The target is ribosome hibernation promoting factor from Bdellovibrionota, a member of a protein family that helps bacteria hold their ribosomes in a dormant state. The site is an exposed stretch of beta strands, with a helix running alongside.

Here is the target's sequence: MKLNISYHHLESTPSIDEKVREKADHLKKYFDGNVDVNWVCSVDGKRHKSEVNVHAGHFNFHAEAEDDNLYKTLDEVLHKMERQLRKKNEQVKDKIHRS

And here is the starting design, an 88-residue helical minibinder: MESIIFRRQRQRIRDMIARAERGEMRSEGDREEARRAAEQSVQLSEQRAENYEENAAEDPERAREAREAAREMREDVRLLRELLGLPQ

Predicted complex (target, then binder):
Amino acid sequence: MKLNISYHHLESTPSIDEKVREKADHLKKYFDGNVDVNWVCSVDGKRHKSEVNVHAGHFNFHAEAEDDNLYKTLDEVLHKMERQLRKKNEQVKDKIHRS
Amino acid sequence: MESIIFRRQRQRIRDMIARAERGEMRSEGDREEARRAAEQSVQLSEQRAENYEENAAEDPERAREAREAAREMREDVRLLRELLGLPQ
Repeated sequence: MKLNISYHHLESTPSIDEKVREKADHLKKYFDGNVDVNWVCSVDGKRHKSEVNVHAGHFNFHAEAEDDNLYKTLDEVLHKMERQLRKKNEQVKDKIHRS
Repeated sequence: MESIIFRRQRQRIRDMIARAERGEMRSEGDREEARRAAEQSVQLSEQRAENYEENAAEDPERAREAREAAREMREDVRLLRELLGLPQ
């Protein structure tokens, strides 16, 4: 898994970076091959947002979550992404193996 | 809040269009970069539109905005491909 994390208007700390990587690691179980994960954390005033884009084979998945609590955005966006991946789990796994 | 991922990808495509209009994207490496960027941008915008359509009852205005953004991205990508002689 190739993971790219970026921060927009928010300074990363080792604690934040570690938590994002921990949450993103949950995505590994949905894929057997190479997958590109792009995770963006952003803030505007008191409002935080996480966005996750996953590219695997010829499939693309995208999720977004907003909350006043940064760590809640991490959990919520992961939950939304996992929901999408569970729906297509067999198809995604088959296409990764065949491509 | 706006999508940072989408905004960055749209800026990337528009920057490439401007460079192509100035005659600056001539190498095979530039053409390959543009081809990949165009594919990634269409995929991103279509997936975002599909996601909001699946949840349209929750936020129909966001679903409409995502469809419009995807259409605009296709138009930008079409122009970039035309400028660089890439397949549509």

Every structure and every change in binding I describe was computed from predicted interfaces, and none was measured.

At the outset, the binder's M1 lay across target residues S42, V43, D44, R47, K49 and E66. In its first helix, I4 and I5 hydrogen-bonded through their backbones to target E51, and its second helix crossed target N60 to E64. Each trial made one or more swaps in the best binder so far, which I'll call the reference.

With M1R, in trial 1, the binder was predicted to hold the target less firmly. Arginine kept the backbone hydrogen bond to target K49 and formed a salt bridge with target D44, but it gave up methionine's broad packing. The new charge pair apparently did not make up for a flexible, nonpolar chain spread over the strands.

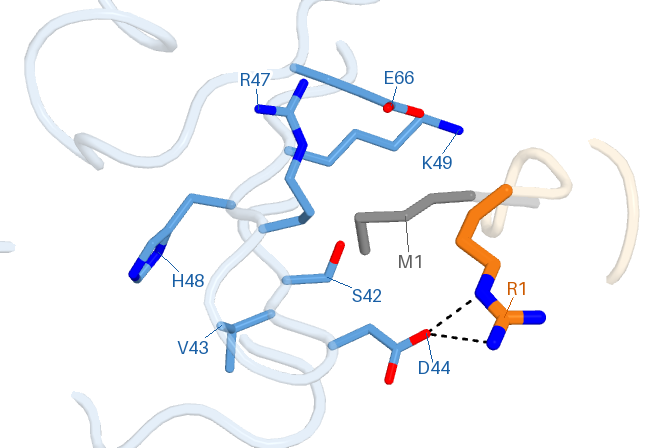
M1R is shown with the old side chain in gray, the new one in orange, and target residues including D44, K49 and E66 in blue. Each close-up shows one of several predicted models, with close polar atoms joined by dashes; the text goes by what most predictions agree on, which may be fewer bonds.

After R48F, in trial 2, the modelled binder held on more loosely than the reference did. Arginine had rested on target H62 and paired with target E64, whereas phenylalanine only grazed them. The binder's N51 also lost its hydrogen bond to the backbone of target H62. In this pose, the ring seemed to offer little in exchange.

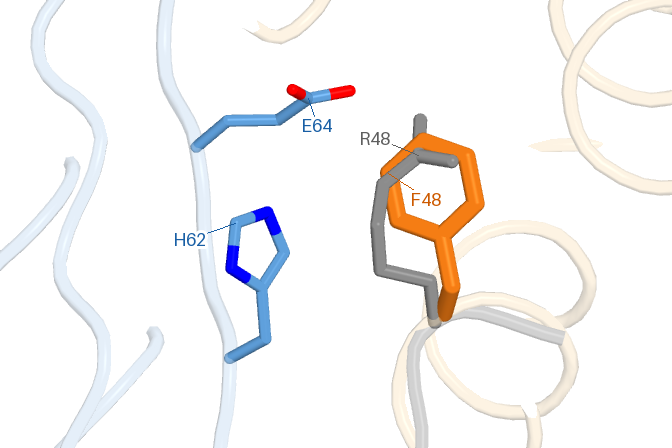
R48F is shown beside target H62 and E64.

For trial 3, with E2N, R8M and L44Q, predicted affinity fell far below the reference. The old residues had supplied a backbone hydrogen bond to target K49, a hydrogen bond to target S6 and packing against target H62, respectively. Methionine's side chain cannot donate a hydrogen bond as arginine's does, but the variant could not be placed reliably, so the cause stayed open.

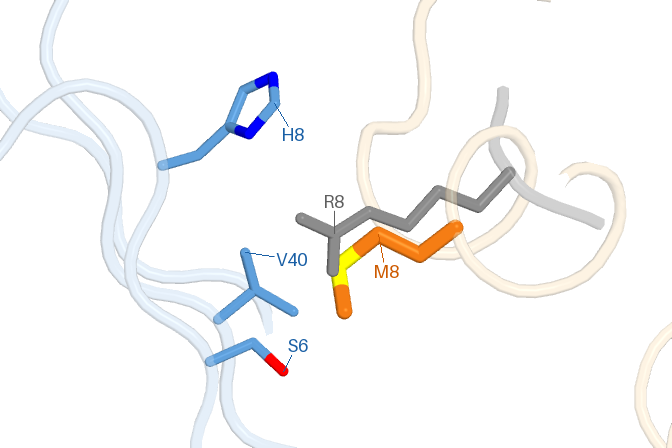
R8M is shown near target S6, H8 and V40.

Trial 4 tested I4V, R8P and L44R, and the computed verdict was a heavy loss. Again, no trustworthy binding arrangement emerged. Valine shortened a side chain that had touched target H8 and V40, and arginine put a charge where leucine had met target H62. Proline, lacking a backbone amide hydrogen, may also have disrupted the first helix.

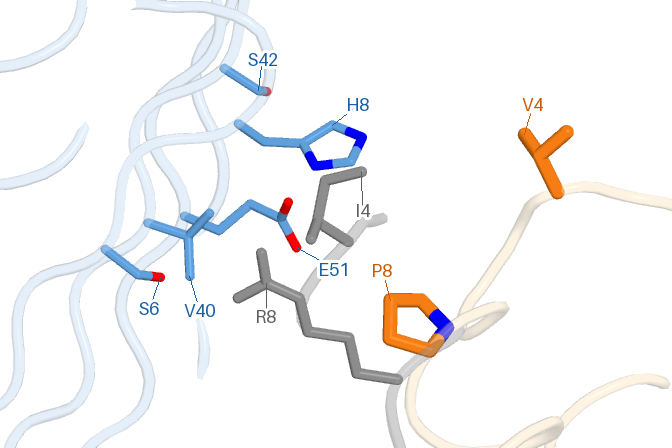
I4V and R8P are laid onto the earlier design's pose, near target S6, H8, V40 and E51.

In trial 5, the binder received I5F, Q43D, N51S and A69K, and the predicted outcome was an improvement. Phenylalanine kept isoleucine's contacts with target V40, E51, V52, N53 and H62 and also reached target N38, as a broad ring on a sheet might be expected to do. The binder's D43 hydrogen-bonded to target N60, where glutamine had bonded to target H55. Serine gave up asparagine's bond to the backbone of target H62, but the binder's Q47 picked up bonds to the target backbone at N60 and H62. K69, in the binder's third helix, had no lasting partner. The swaps shared the credit and all went into the new reference.

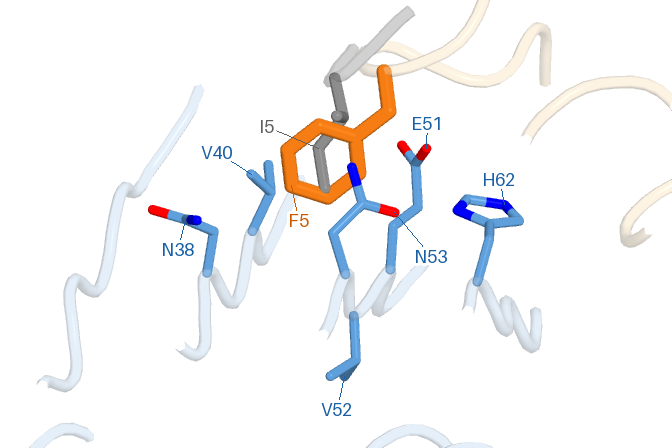
I5F is shown among target N38, V40, E51, V52, N53 and H62.

Trial 6 was A57E, and its computed effect was favorable for binding. Neither alanine nor glutamate made steady contact with the target from this spot late in the second helix, so the contacts did not explain the gain. Longer-range attraction to the target's basic helix was one possibility. The swap was carried forward.

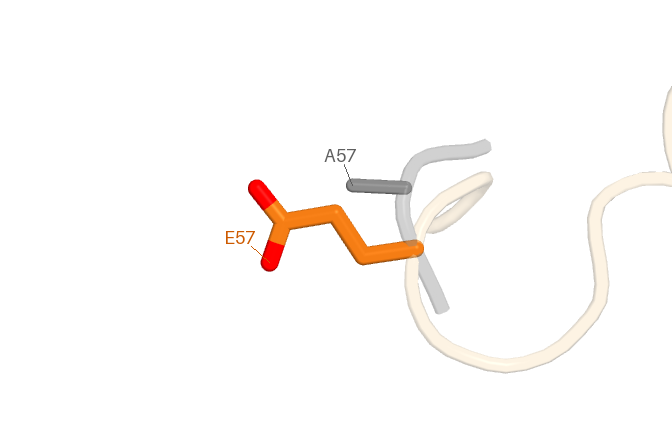
A57E is shown with no target residue close enough to be drawn.

With E2N, R12Q and E50D, in trial 7, the binder was predicted to hold the target about as firmly as before. Binder position 2 only brushed target K49 and E51 with either residue, and the other swapped positions had no regular partners. The pose moved: the binder's Q47 gained contacts with target H58 and F59, while its D43 let go of target N60. Those changes may have cancelled, and the reference stood.

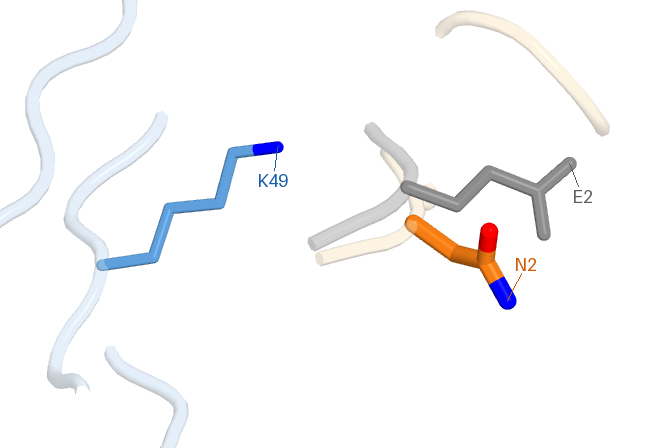
E2N is shown beside target K49.

After I4M, R35E and D43G, in trial 8, the binder's expected hold was far looser than the reference's, and its position became uncertain. Isoleucine had leaned on target H8, aspartate had bonded to target N60, and arginine had made no stable contact. Glycine both removed a bonding side chain and may have weakened the second helix, though I can't separate that from the other swaps.

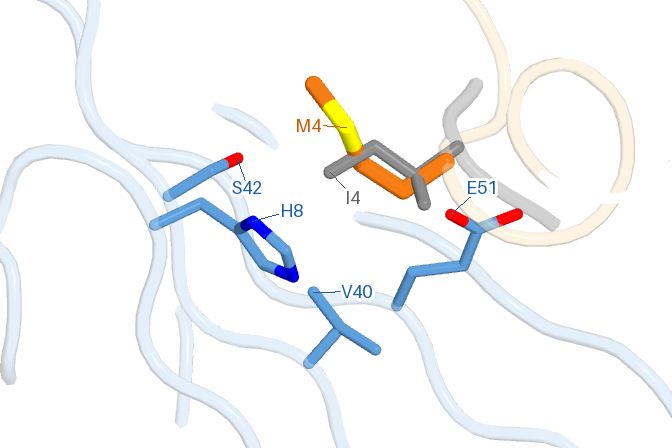
I4M is shown with target H8, V40, S42 and E51.

For trial 9, with L44V, predicted affinity improved on the reference. Leucine had pressed against target H62, while the shorter valine just skimmed target N60. The binder settled differently, with its Q47 bonding to the backbone of target H58 and lying against target F59 and N60, and its D43 releasing target N60. Less bulk may have let the second helix seat better. Similar contact changes brought no gain in trial 7, however, so they were probably only part of the story. This variant became the reference.

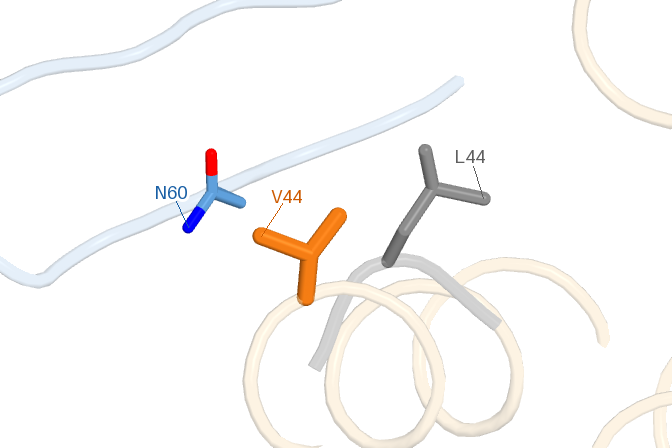
L44V is shown near target N60, with the old binder laid onto the new pose.

Trial 10 tested F5H, D43E, Q47M and D59S, and the modelled verdict was a large loss. In a shifted pose, histidine made new hydrogen bonds to target N38 and N53, and glutamate made one to target N60. But methionine, now against target F61 and Q84, could not reproduce glutamine's bonds to the target backbone, and serine dropped aspartate's salt bridge with target K80. Notice that adding hydrogen bonds did not guarantee a better prediction.

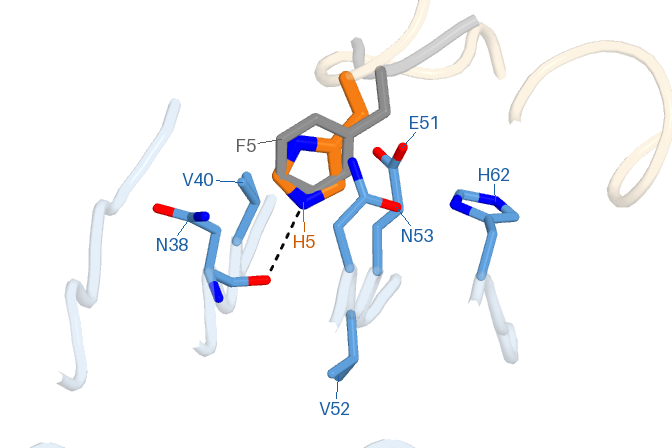
F5H is shown among target N38, V40, E51, N53 and H62.

In trial 11, the binder received E2Q, Y52K, E57D and D59E, and the outcome for predicted binding was a steep decline. Binder position 2 stayed peripheral. Lysine traded tyrosine's packing on target H62 for a salt bridge with target E64. The acidic swaps preserved charge, yet as the pose moved, binder position 57 lost a bridge it had by then formed with target K87, and position 59 lost its bridge with target K80. That suggested reach mattered as well as charge.

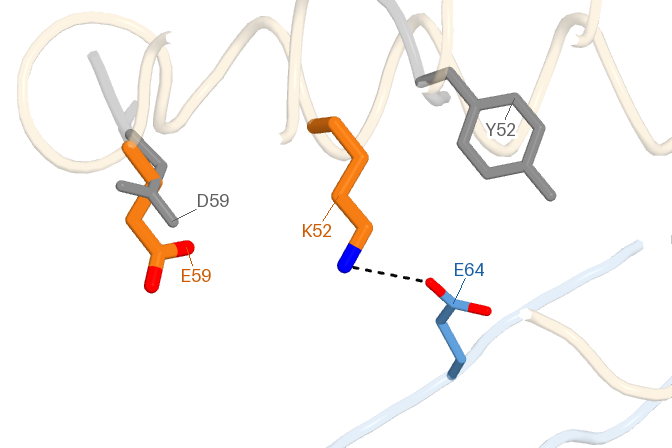
Y52K and D59E are shown with target E64, the old binder laid onto the new pose.

Trial 12 combined S3K, F5V, E54F and R62A, and the computed effect was strongly unfavorable, leaving no dependable pose. In the reference, serine had hydrogen-bonded to target E51 and E64, and phenylalanine had covered the patch around target V40. Glutamate had paired with target K87, and arginine with target E66. Disturbing so many parts of the interface together was probably too much.

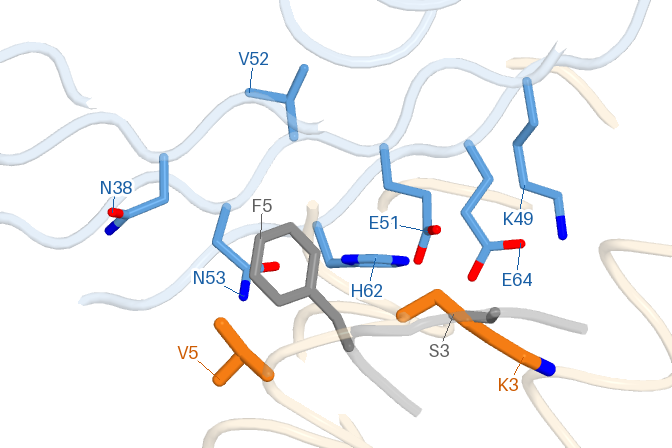
F5V and S3K are laid onto the earlier design's pose, near target N38, E51, H62 and E64.

With I4R, V44L, E58W and R62H, in trial 13, the binder was expected to hold the target far less firmly, and no convincing complex was found. Arginine replaced the nonpolar contact with target H8, and leucine undid trial 9. Tryptophan removed the acid paired with target R83, while histidine, usually neutral, was likely a poor stand-in for the arginine facing target E66.

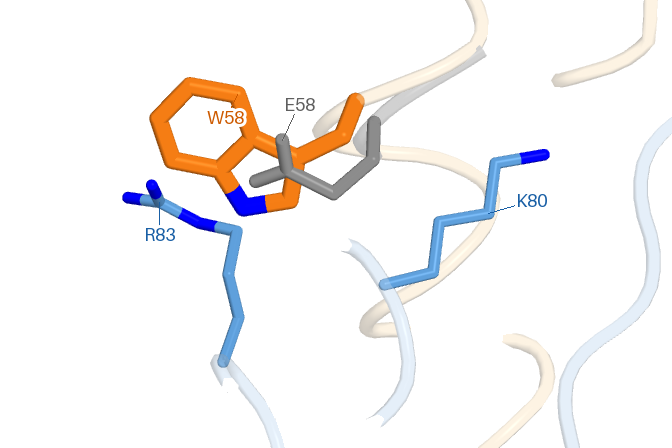
E58W is shown beside target K80 and R83.

After F6Y, in trial 14, the modelled binder held on far more loosely than the reference did. The swap added only a hydroxyl in the first helix, and neither ring touched the target consistently. Still, the pose changed: the binder's S3 lost target E64, and its Q47 lost target H58 and F59, although its M1 and I4 gained contacts. The hydroxyl may have upset the binder's own packing, but direct contacts gave no explanation.

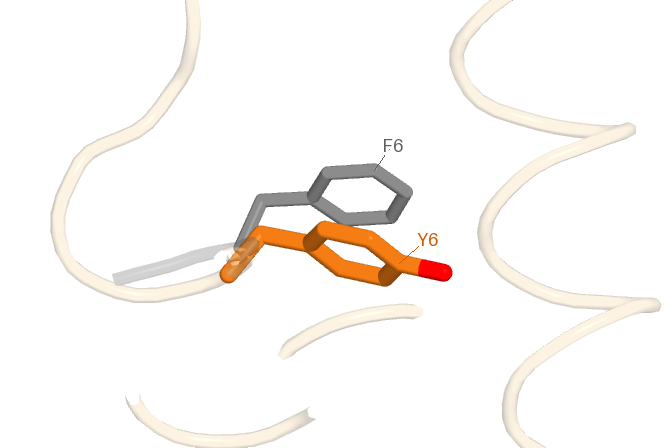
F6Y is shown with no target residue near enough to appear.

For trial 15, with Q11R, A34Q and E72I, predicted affinity rose above the reference. These positions lay in the binder's first, second and third helices, and none engaged the target steadily before or after. The contacts therefore did not account for the result, and no single swap could claim it. All three were kept in the new reference.

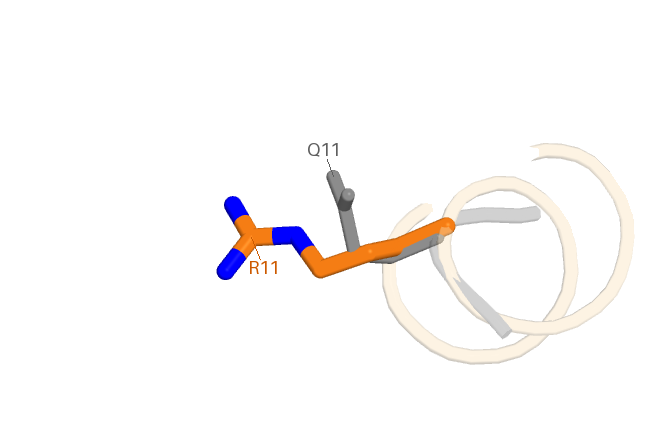
Q11R is shown with no target residue in drawing range.

Trial 16 tested Q47N, S51T and N55D, and the predicted verdict was a severe loss. Asparagine, a carbon shorter than glutamine, still bonded to the target backbone at N60 but no longer at H58. The reference's S51 had by now acquired hydrogen bonds to target Q84 and the backbone of target H62; threonine kept only the packing against that histidine, perhaps because its methyl misdirected the hydroxyl. Aspartate turned a glancing contact into a salt bridge with target K80, but also sat near the like charge of target E64.

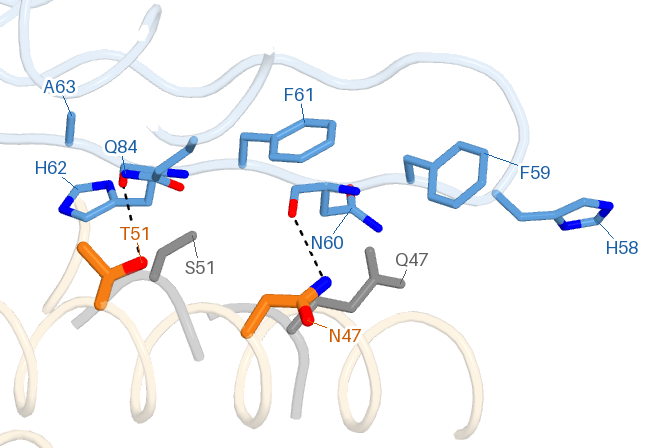
Q47N and S51T are shown along target H58, F59, N60, H62 and Q84.

In trial 17, the binder received F5I, D43Q, S51N and K69A, reversing the swaps of trial 5, and the computed outcome was a sharp decline. Isoleucine lacked the ring's contacts with target N38, V52 and N53, and alanine lost a salt bridge that lysine had since made with target E64. Glutamine bonded to the backbone of target H58, and asparagine kept serine's hydrogen-bond partners, so those looked less suspect. Elsewhere, the binder's E54 and E57 both parted from target R83.

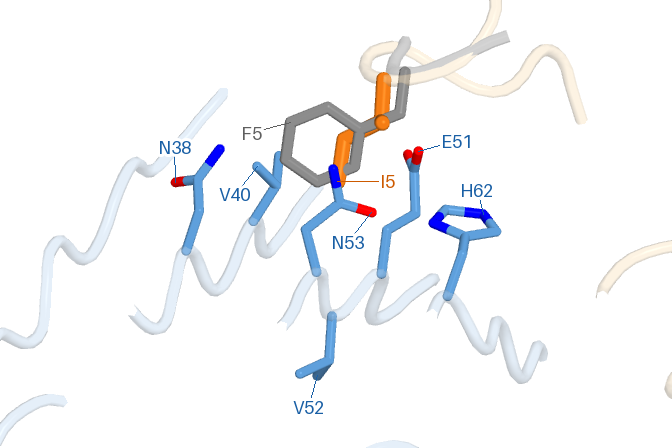
F5I is shown among target N38, V40, E51, V52, N53 and H62.

Trial 18 returned to R48F, and the predicted effect was again unfavorable. This time arginine had no salt bridge to lose. Phenylalanine kept its packing on target H62 and added target N53, and the binder's Y52 gained hydrogen bonds, while its M1 slipped off target R47. These contacts did not readily explain the decline, but arginine was preferred in both backgrounds.

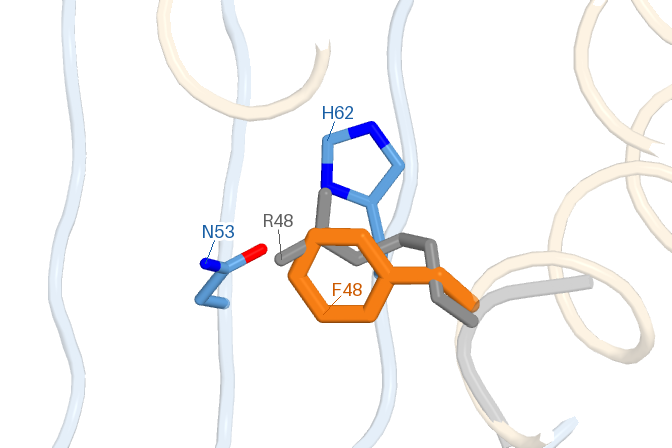
R48F is shown beside target N53 and H62.

With S51N, N55K and K69F, in trial 19, the binder was predicted to hold the target much less firmly, and it found no reliable placement. Asparagine replaced the serine bonded to target H62 and Q84. Lysine brought positive charge to a position that had grazed target K80, and phenylalanine removed the partner of target E64. Any of these could have contributed.

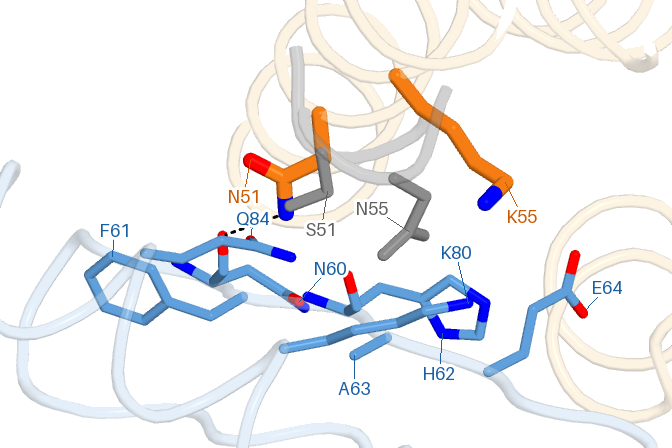
S51N and N55K are shown near target H62, E64, K80 and Q84.

The best design overall was the one from trial 15. It carried I5F, Q11R, A34Q, Q43D, L44V, N51S, A57E, A69K and E72I, and it was predicted to bind far better than the start, with a confidently modelled interface.

Here is its sequence: MESIFFRRQRRRIRDMIARAERGEMRSEGDREEQRRAAEQSVDVSEQRAESYEENAEEDPERAREAREKARIMREDVRLLRELLGLPQ

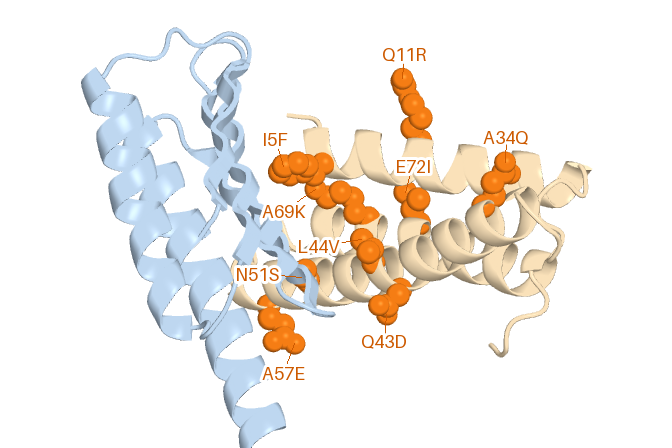
The whole final complex is shown with the target in pale blue, the binder in pale orange, and side chains that differ from the start as orange spheres.

So what did this target want from a binder? Over the strands, the predictions favored nonpolar coverage: methionine at binder position 1, isoleucine at 4 against target H8, and phenylalanine at 5, with backbone hydrogen bonds to target K49 and E51. Along target H58 to H62, they favored polar side chains that reached the target's backbone, glutamine at binder position 47 and serine at 51. Nearby, valine was preferred to leucine at binder position 44, while the binder's R48 and Y52 rested on target H62.

They also favored matched charges, with the binder's E54, E57, E58 and D59 facing target K80, R83 and K87, and its R62 and K69 facing target E66 and E64. Many of these preferences came from grouped swaps, so they were less certain than those tested alone.

The predictions argued against arginine at binder position 1, phenylalanine at 48 and tyrosine at 6, even though that position had no steady target contact. More tentatively, they argued against proline or glycine in the contacting helices, and against resizing or neutralizing side chains that already reached their partners.